Minibinder swaps against a conserved domain protein from Pseudomonadota

Target sequence: MNQLERAKFLRANQTEADQQLWYHLRARRFMGLKFKRQKPIGSYIADFVCMEYGLVIEVDGGQHGGESDRRRDAWFREHGFTVLRFWNNEVLGETAAVLERIRVEILALSPGPSPASGRGEKNQEAMA

Starting binder, 63 residues: PPPPTRAGKEELLRIVAMMARARRQGDEAAIREVMRLLDEHDRRNPGLAEESAEEEELRRRLQ

Structure prediction before any mutation:
């Protein structure tokens, strides 16, 4: 298999994990939030991003780790992003756990002085 | 689709900084305004980067 055919093959495998996660994130399906995929930010391309919460989600095929990922992550964090990183097999095989991890992170990133004031504290009192 | 321009990339980083500030302040109206600016920016700056970074790198090397 030549380099181009290998790249297309790797893309299809990463695309499957990406497609599975995107199925859950697209069209505001996840917590009513807008996600984008393959978003260029600076010199990097984020696999997924929720700009409203400054959350980057990276889905990794597993070969490159270490220093280049650390530089990428540091750059995103310096520019106001939080980075979550998942392996392809986690996304494909443990999708519910991946989504729960994303939910927990977004809840921790909620704006305002407390979680209740940012979501519906006034609405709860109005309904009472 | 045209590649992202330098000006477009710089504009996005300014919008990112605006969002980070709005979020630190808990300013929901500012967050909504920055999301509007981001939507306009995305319309003006469609990128080739919908491909993966590996695919883009390989395509460049094959030219």
């Amino acid at each position: 298999m030549n380099q181009l055919e290998r790249a297309k093959f790797l893309r299809a495998n990463q695309t499957e994990a990406d497609q599975q996660l995107w199925y859950h994130l697209r069209a505001r399906r996840f917590m009513g939030l807008k996600f984008k995929r393959q978003k260029p930010i600076g010199s990097y391309i984020a696999d997924f991003v929720c700009m409203e919460y400054g959350l980057v989600i990276e889905v990794d095929g597993g070969q490159h780790g270490g220093e280049s990922d650390r530089r990428r992550d540091a750059w995103f964090r310096e520019h106001g992003f939080t980075v979550l990183r998942f392996w392809n097999n986690e996304v494909l095989g443990e999708t519910a756990a991946v989504l729960e991890r994303i939910r927990v992170e977004i809840l921790a990133l909620s704006p305002g002085p407390s979680p209740a004031s940012g979501r519906g504290e006034k609405n709860q009192e109005a309904m009472a | 689709p045209p590649p992202p321009t330098r000006a477009g990339k710089e504009e996005l980083l300014r919008i990112v900084a605006m969002m980070a500030r709005a979020r630190r302040q808990g300013d929901e109206a500012a967050i909504r305004e920055v999301m509007r600016l981001l939507d306009e920016h995305d319309r003006r700056n469609p990128g080739l980067a919908e491909e993966s970074a590996e695919e883009e790198e390989l395509r460049r090397r094959l030219q």

The binder starts with two helices against a site built from target strands, helices and loops. On helix 1, Leu13, Val16 and Met19 rest on target Trp75, Phe81 and Glu52, respectively. Binder Arg23 lies against target Tyr53 and hydrogen-bonds to the backbone of target Glu52 and Leu109. On helix 2, Ile31, Met35 and Leu38 meet target Pro111, Glu52 and Met51, while binder Asp42 forms salt bridges with target Lys36 and Lys39.

Every structure and outcome here is a model's prediction, not a bench measurement.

1. Predicted affinity for Glu51→Gly: improved over the start. The loop glutamate has no stable contact, whereas Gly51, in a shifted pose, makes a backbone-to-backbone hydrogen bond with target Gln38. Removing the glutamate may help the loop settle along this strand. The mutant becomes the current lead.

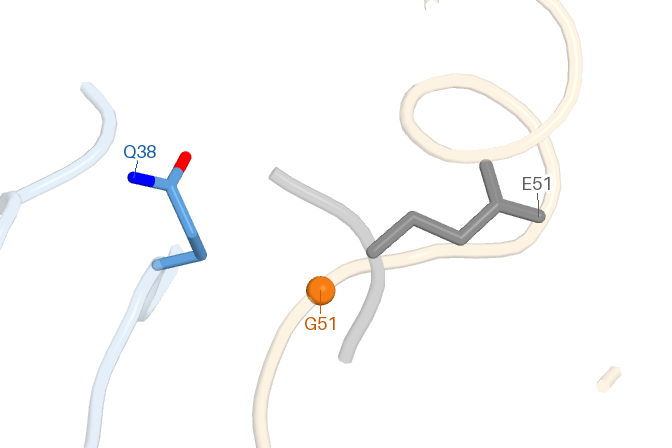
Glu51→Gly beside target Gln38, with the old side chain in gray, the new residue in orange and target residues in blue. In every panel, a dashed line is a polar contact in that particular model; only those that persist from model to model count as bonds in the text.

2. Ile15→Leu: binding likely on par with the current lead, by prediction. Neither side chain engages the target from this helix 1 position. A salt bridge appears between binder Glu56 and target Arg37 without evident benefit, and the swap is not kept.

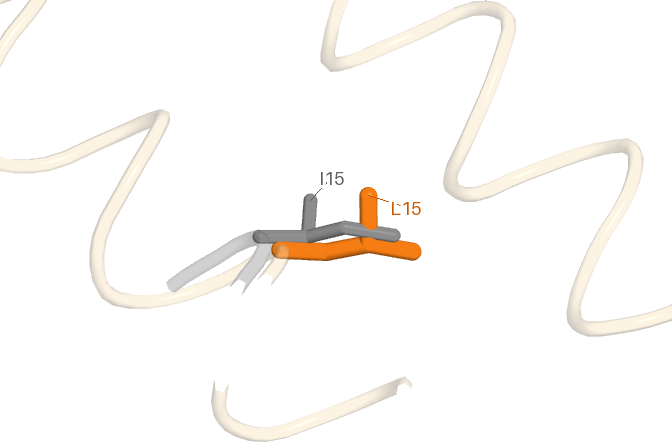
Ile15→Leu, with no target residue near enough to draw.

3. In this model, Arg23→Val + Gly26→Ser appears to leave the binder far worse at binding. No reliable pose emerges. Valine cannot replace the arginine side chain's hydrogen bonds to the target backbone and has less reach toward target Tyr53. That is a plausible cause, although changing loop Gly26, which has no lasting contact, could also disturb the fold. Both swaps are dropped.

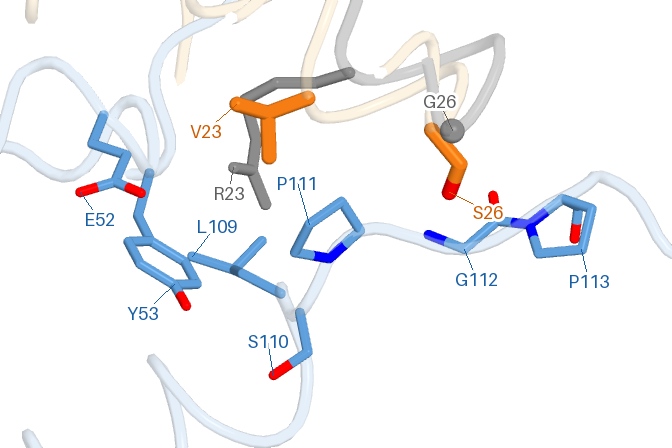
Arg23→Val + Gly26→Ser overlaid on the earlier pose, near target Glu52, Tyr53, Leu109 and Pro111.

4. With Ala20→Met + Met35→Arg, computed affinity falls far below the current lead's. The model cannot place the mutant confidently. Ala20 only grazes target Gly80, so methionine may not fit there, while arginine puts a charge where Met35 lies against target Met51 and Glu52. Either could be responsible, and neither is kept.

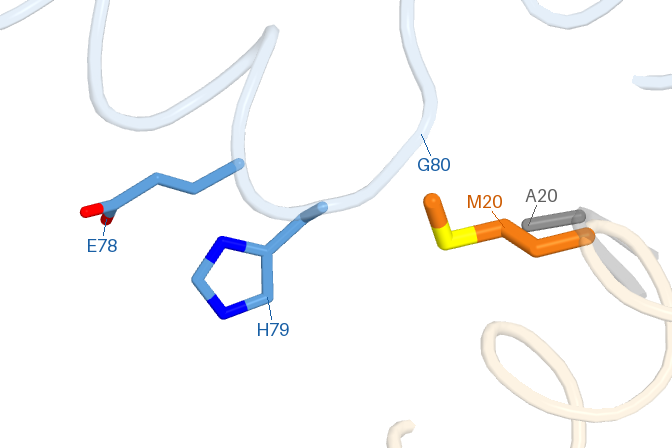
Ala20→Met overlaid on the earlier pose, near target Glu78, His79 and Gly80.

5. Predicted affinity for Gln63→Leu: compromised. The binder's last residue has no steady target contact in either form. The pose moves, but the contacts do not explain the loss. Gln63 stays.

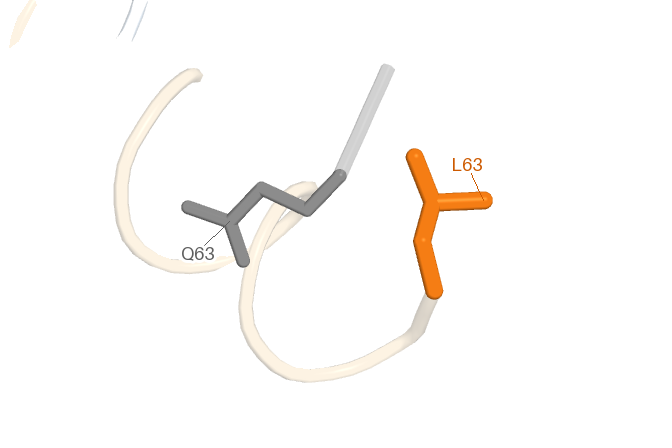
Gln63→Leu, with no target residue within drawing range.

6. Ala49→Gly + Glu55→Gln: binding expected to be looser than the current lead's. Loop position 49 trades faint contact with target Lys36 and Lys39 for faint contact with target Gln38 and Pro40. Position 55, on helix 3, stops brushing that glutamine. The pose shifts and binder Leu12 settles on target Lys39. A floppier loop may contribute, but the swaps are not separated, and both are discarded.

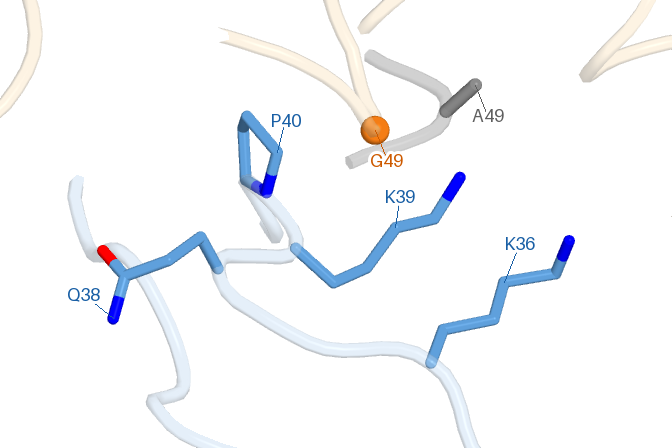
Ala49→Gly beside target Lys36, Gln38, Lys39 and Pro40.

7. In this model, Leu48→Ile appears to make binding much worse. Loop Leu48 sits against target Pro40 and makes a backbone hydrogen bond to target Lys39. Isoleucine keeps neither contact, and in the altered pose binder Pro4 meets the target proline instead. Branching next to the backbone may disfavor the loop shape that fits this strand. Leu48 stays.

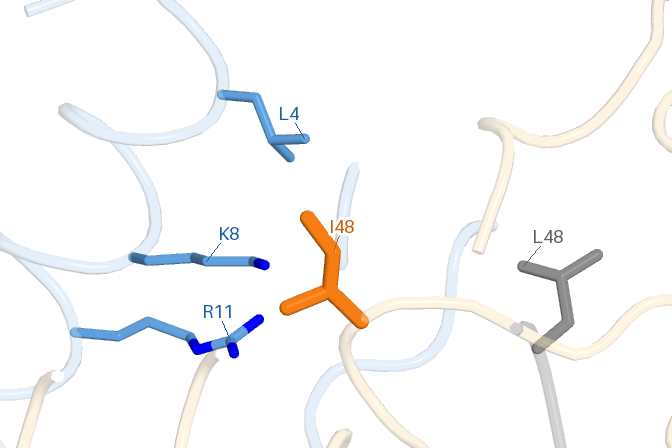
Leu48→Ile in the new pose, near target Leu4, Lys8 and Arg11.

8. With Leu12→Ile + Ala49→Gln, modelled affinity drops sharply. On helix 1, Leu12 only skims target Lys39, Pro40 and Ile41, while Ile12 presses on target Lys39 and Met51. Gln49 retains just a light touch on target Lys36. The binder shifts, bringing its Pro4 onto target Pro40 and breaking its Leu48 hydrogen bond to target Lys39. That loss may outweigh the added packing. The lead is unchanged.

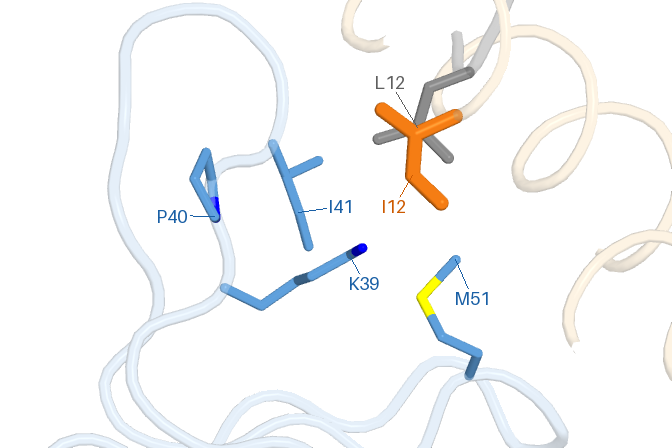
Leu12→Ile among target Lys39, Pro40, Ile41 and Met51.

9. Predicted affinity for Leu12→Trp + Leu48→Phe: severely compromised. Trp12 spreads over target Lys36, Lys39, Pro40 and Met51 and hydrogen-bonds to the proline's backbone. Phe48 leans on target Lys39 without the former hydrogen bond. As the pose moves, binder Met19 gains target Met51, and binder Asp42 exchanges target Lys39 for target Lys34. Binder Leu13 leaves target Trp75, and binder Arg23 releases target Leu109. The larger rings seem to gain local contact by displacing established anchors, and neither is kept.

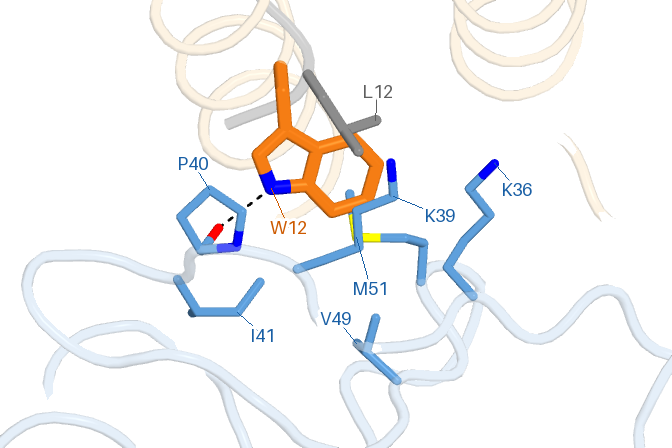
Leu12→Trp among target Lys36, Lys39, Pro40, Ile41, Val49 and Met51.

10. Gly51→Pro: binding expected to be far looser than the current lead's. No dependable pose is found. Proline lacks an amide hydrogen and restricts backbone angles, either of which could prevent the pairing that Gly51 makes with target Gln38. Gly51 stays.

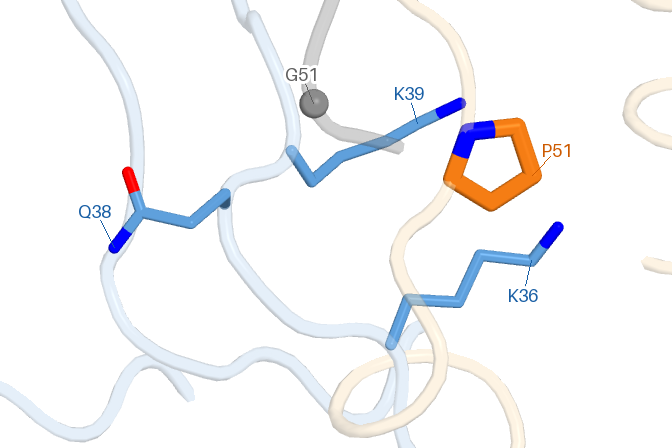
Gly51→Pro overlaid on the earlier pose, near target Lys36, Gln38 and Lys39.

11. In this model, Asp42→Tyr appears to leave the binder far less able to bind. Its placement becomes uncertain. A bulky neutral ring replaces the carboxylate that bridges target Lys36 and Lys39, so lost charge pairing, crowding or both probably account for the result. Asp42 stays.

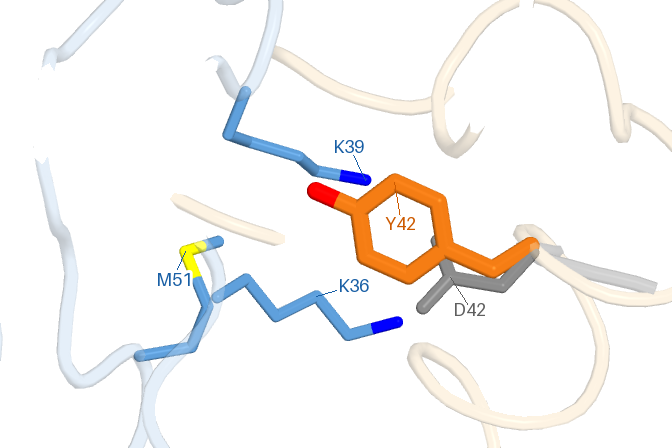
Asp42→Tyr overlaid on the earlier pose, near target Lys36, Lys39 and Met51.

12. With Gly47→Ala + Glu50→Gly, computed affinity rises above the current lead's. Both loop positions remain in light contact, 47 with target Pro40 and 50 along target Arg37 to Pro40, now extending to target Lys36. The firmer gains lie nearby: binder Ala49 makes a backbone hydrogen bond to target Lys36, binder Ala53 rests on target Ala27, and binder Glu56 forms a salt bridge with target Arg37. The pair may let the loop follow the strand and bring helix 3 closer. This mutant becomes the current lead.

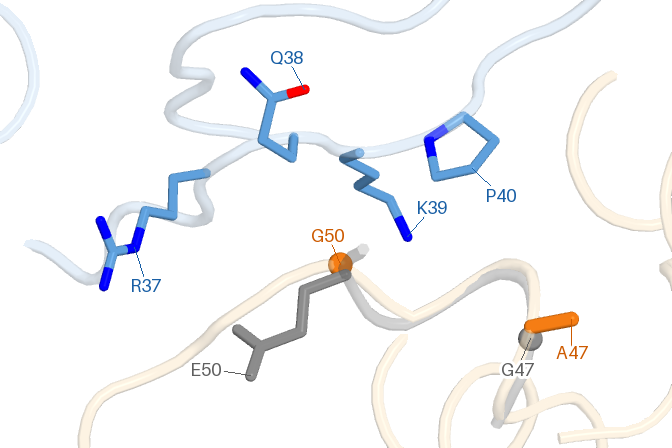
Gly47→Ala + Glu50→Gly along target Arg37, Gln38, Lys39 and Pro40.

13. Predicted affinity for Leu12→Ile + Val16→Thr: greatly reduced. Ile12 again sits more firmly than leucine on target Lys39, and Thr16 still meets target Phe81. The contacts hardly explain so large a loss. A hydroxyl may suit the aromatic ring poorly, but Ile12 also features in mutant 8, so the cause remains open. Both swaps are dropped.

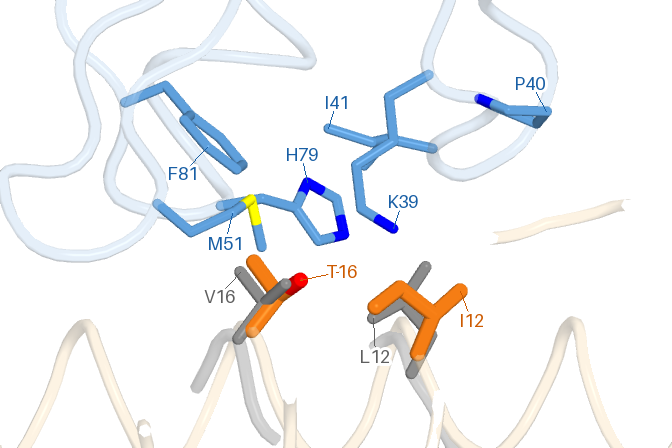
Leu12→Ile + Val16→Thr near target Lys39, Pro40, Ile41, Met51, His79 and Phe81.

14. Ile15→Leu + Gly50→Glu: binding predicted to be looser than the current lead's. Glu50 skims the same strand as glycine, but binder Ala49 loses its bond to target Lys36 and binder Ala53 leaves target Ala27. Binder Leu12 and Leu13 gain packing on target Lys39 and Gly42, and binder Arg60 moves away from the like-charged target Arg26, apparently without compensating. Since Ile15→Leu is neutral in mutant 2, the restored glutamate is the likelier cause. Neither swap is kept.

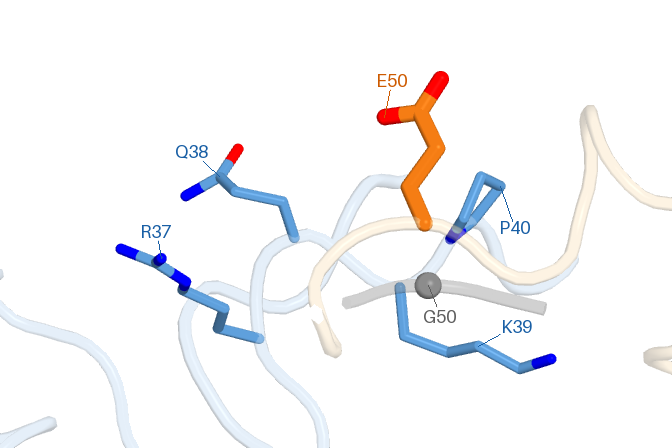
Gly50→Glu along target Arg37, Gln38, Lys39 and Pro40.

15. In this model, Ala29→Glu + Gly51→Phe appears to leave binding no better or worse. Position 29, on helix 2, has no stable contact either way. In the current lead, Gly51 pairs with the backbone of target Arg37, and Phe51 keeps that bond while laying its ring on target Arg37 and Gln38. This suggests that backbone pairing matters more here than small size. Binder Glu55 gains a salt bridge to target Lys34, binder Glu56 loses its bridge to target Arg37, and binder Arg60 parts from target Arg26. The lead is unchanged.

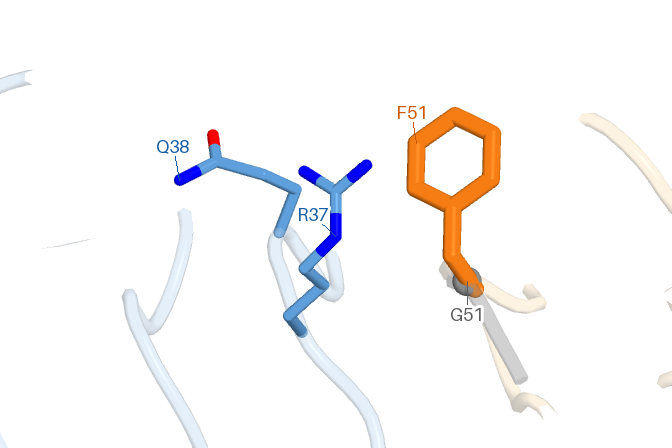
Gly51→Phe beside target Arg37 and Gln38.

16. With Glu55→Ser, modelled affinity roughly matches the current lead's. Neither residue holds a target contact, so this helix 3 charge seems dispensable. The swap is not carried forward.

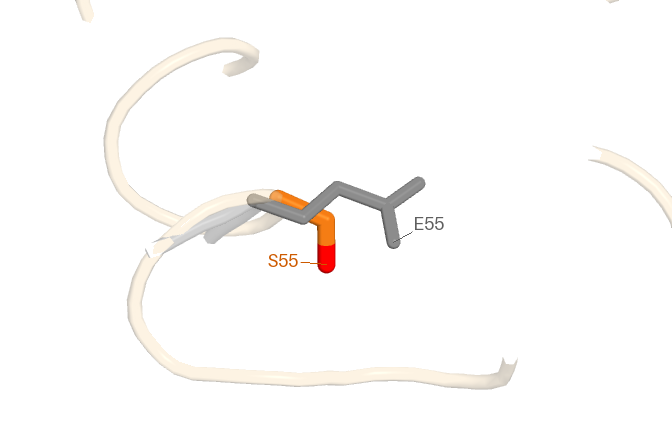
Glu55→Ser, with no target residue close enough to show.

The best design is mutant 12, which carries Gly47→Ala + Glu50→Gly + Glu51→Gly relative to the start. It is predicted to bind far better than the starting binder, with a confidently modelled interface.

Final sequence: PPPPTRAGKEELLRIVAMMARARRQGDEAAIREVMRLLDEHDRRNPALAGGSAEEEELRRRLQ

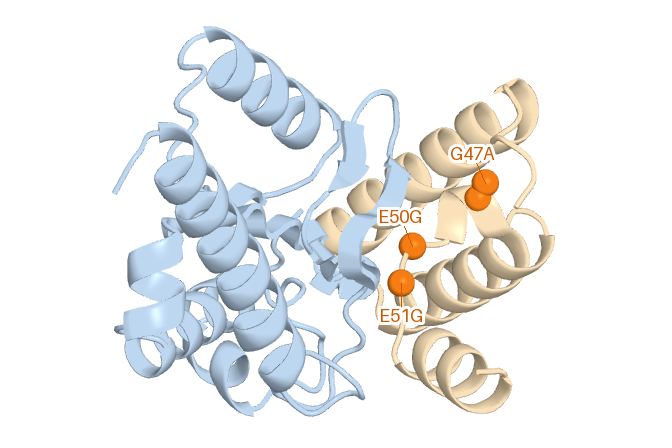
The final complex, with the target in pale blue, the binder in pale orange and side chains that differ from the start as orange spheres.

For this target, the predictions favor a nonpolar helical face with polar anchors. Binder Leu13 and Val16 cover target Trp75 and Phe81, while binder Met19, Met35 and Leu38 cover the patch at target Met51 and Glu52, though none is tested alone. A long hydrogen-bond donor appears to suit position 23, where arginine ends up bonded to the backbone of target Tyr53 and Gly80. Acids suit the target's lysines, with binder Asp42 at target Lys36 and Lys39, and binder Asp39 at target Lys34.

The predictions also favor a loop whose backbone can bond along target Lys36 to Lys39: leucine at 48, glycine at 50, and glycine at 51, where phenylalanine also seems tolerated. Helix 3 then sets Ala53 on target Ala27 and Glu56 against target Trp22 and Arg37. In the binder, they argue against glutamate at 50 or 51, proline at 51, isoleucine at 48, tyrosine at 42 and, for unclear reasons, leucine at 63. Paired swaps further caution against replacing Leu12 or Arg23, or adding polarity or bulk to the nonpolar face.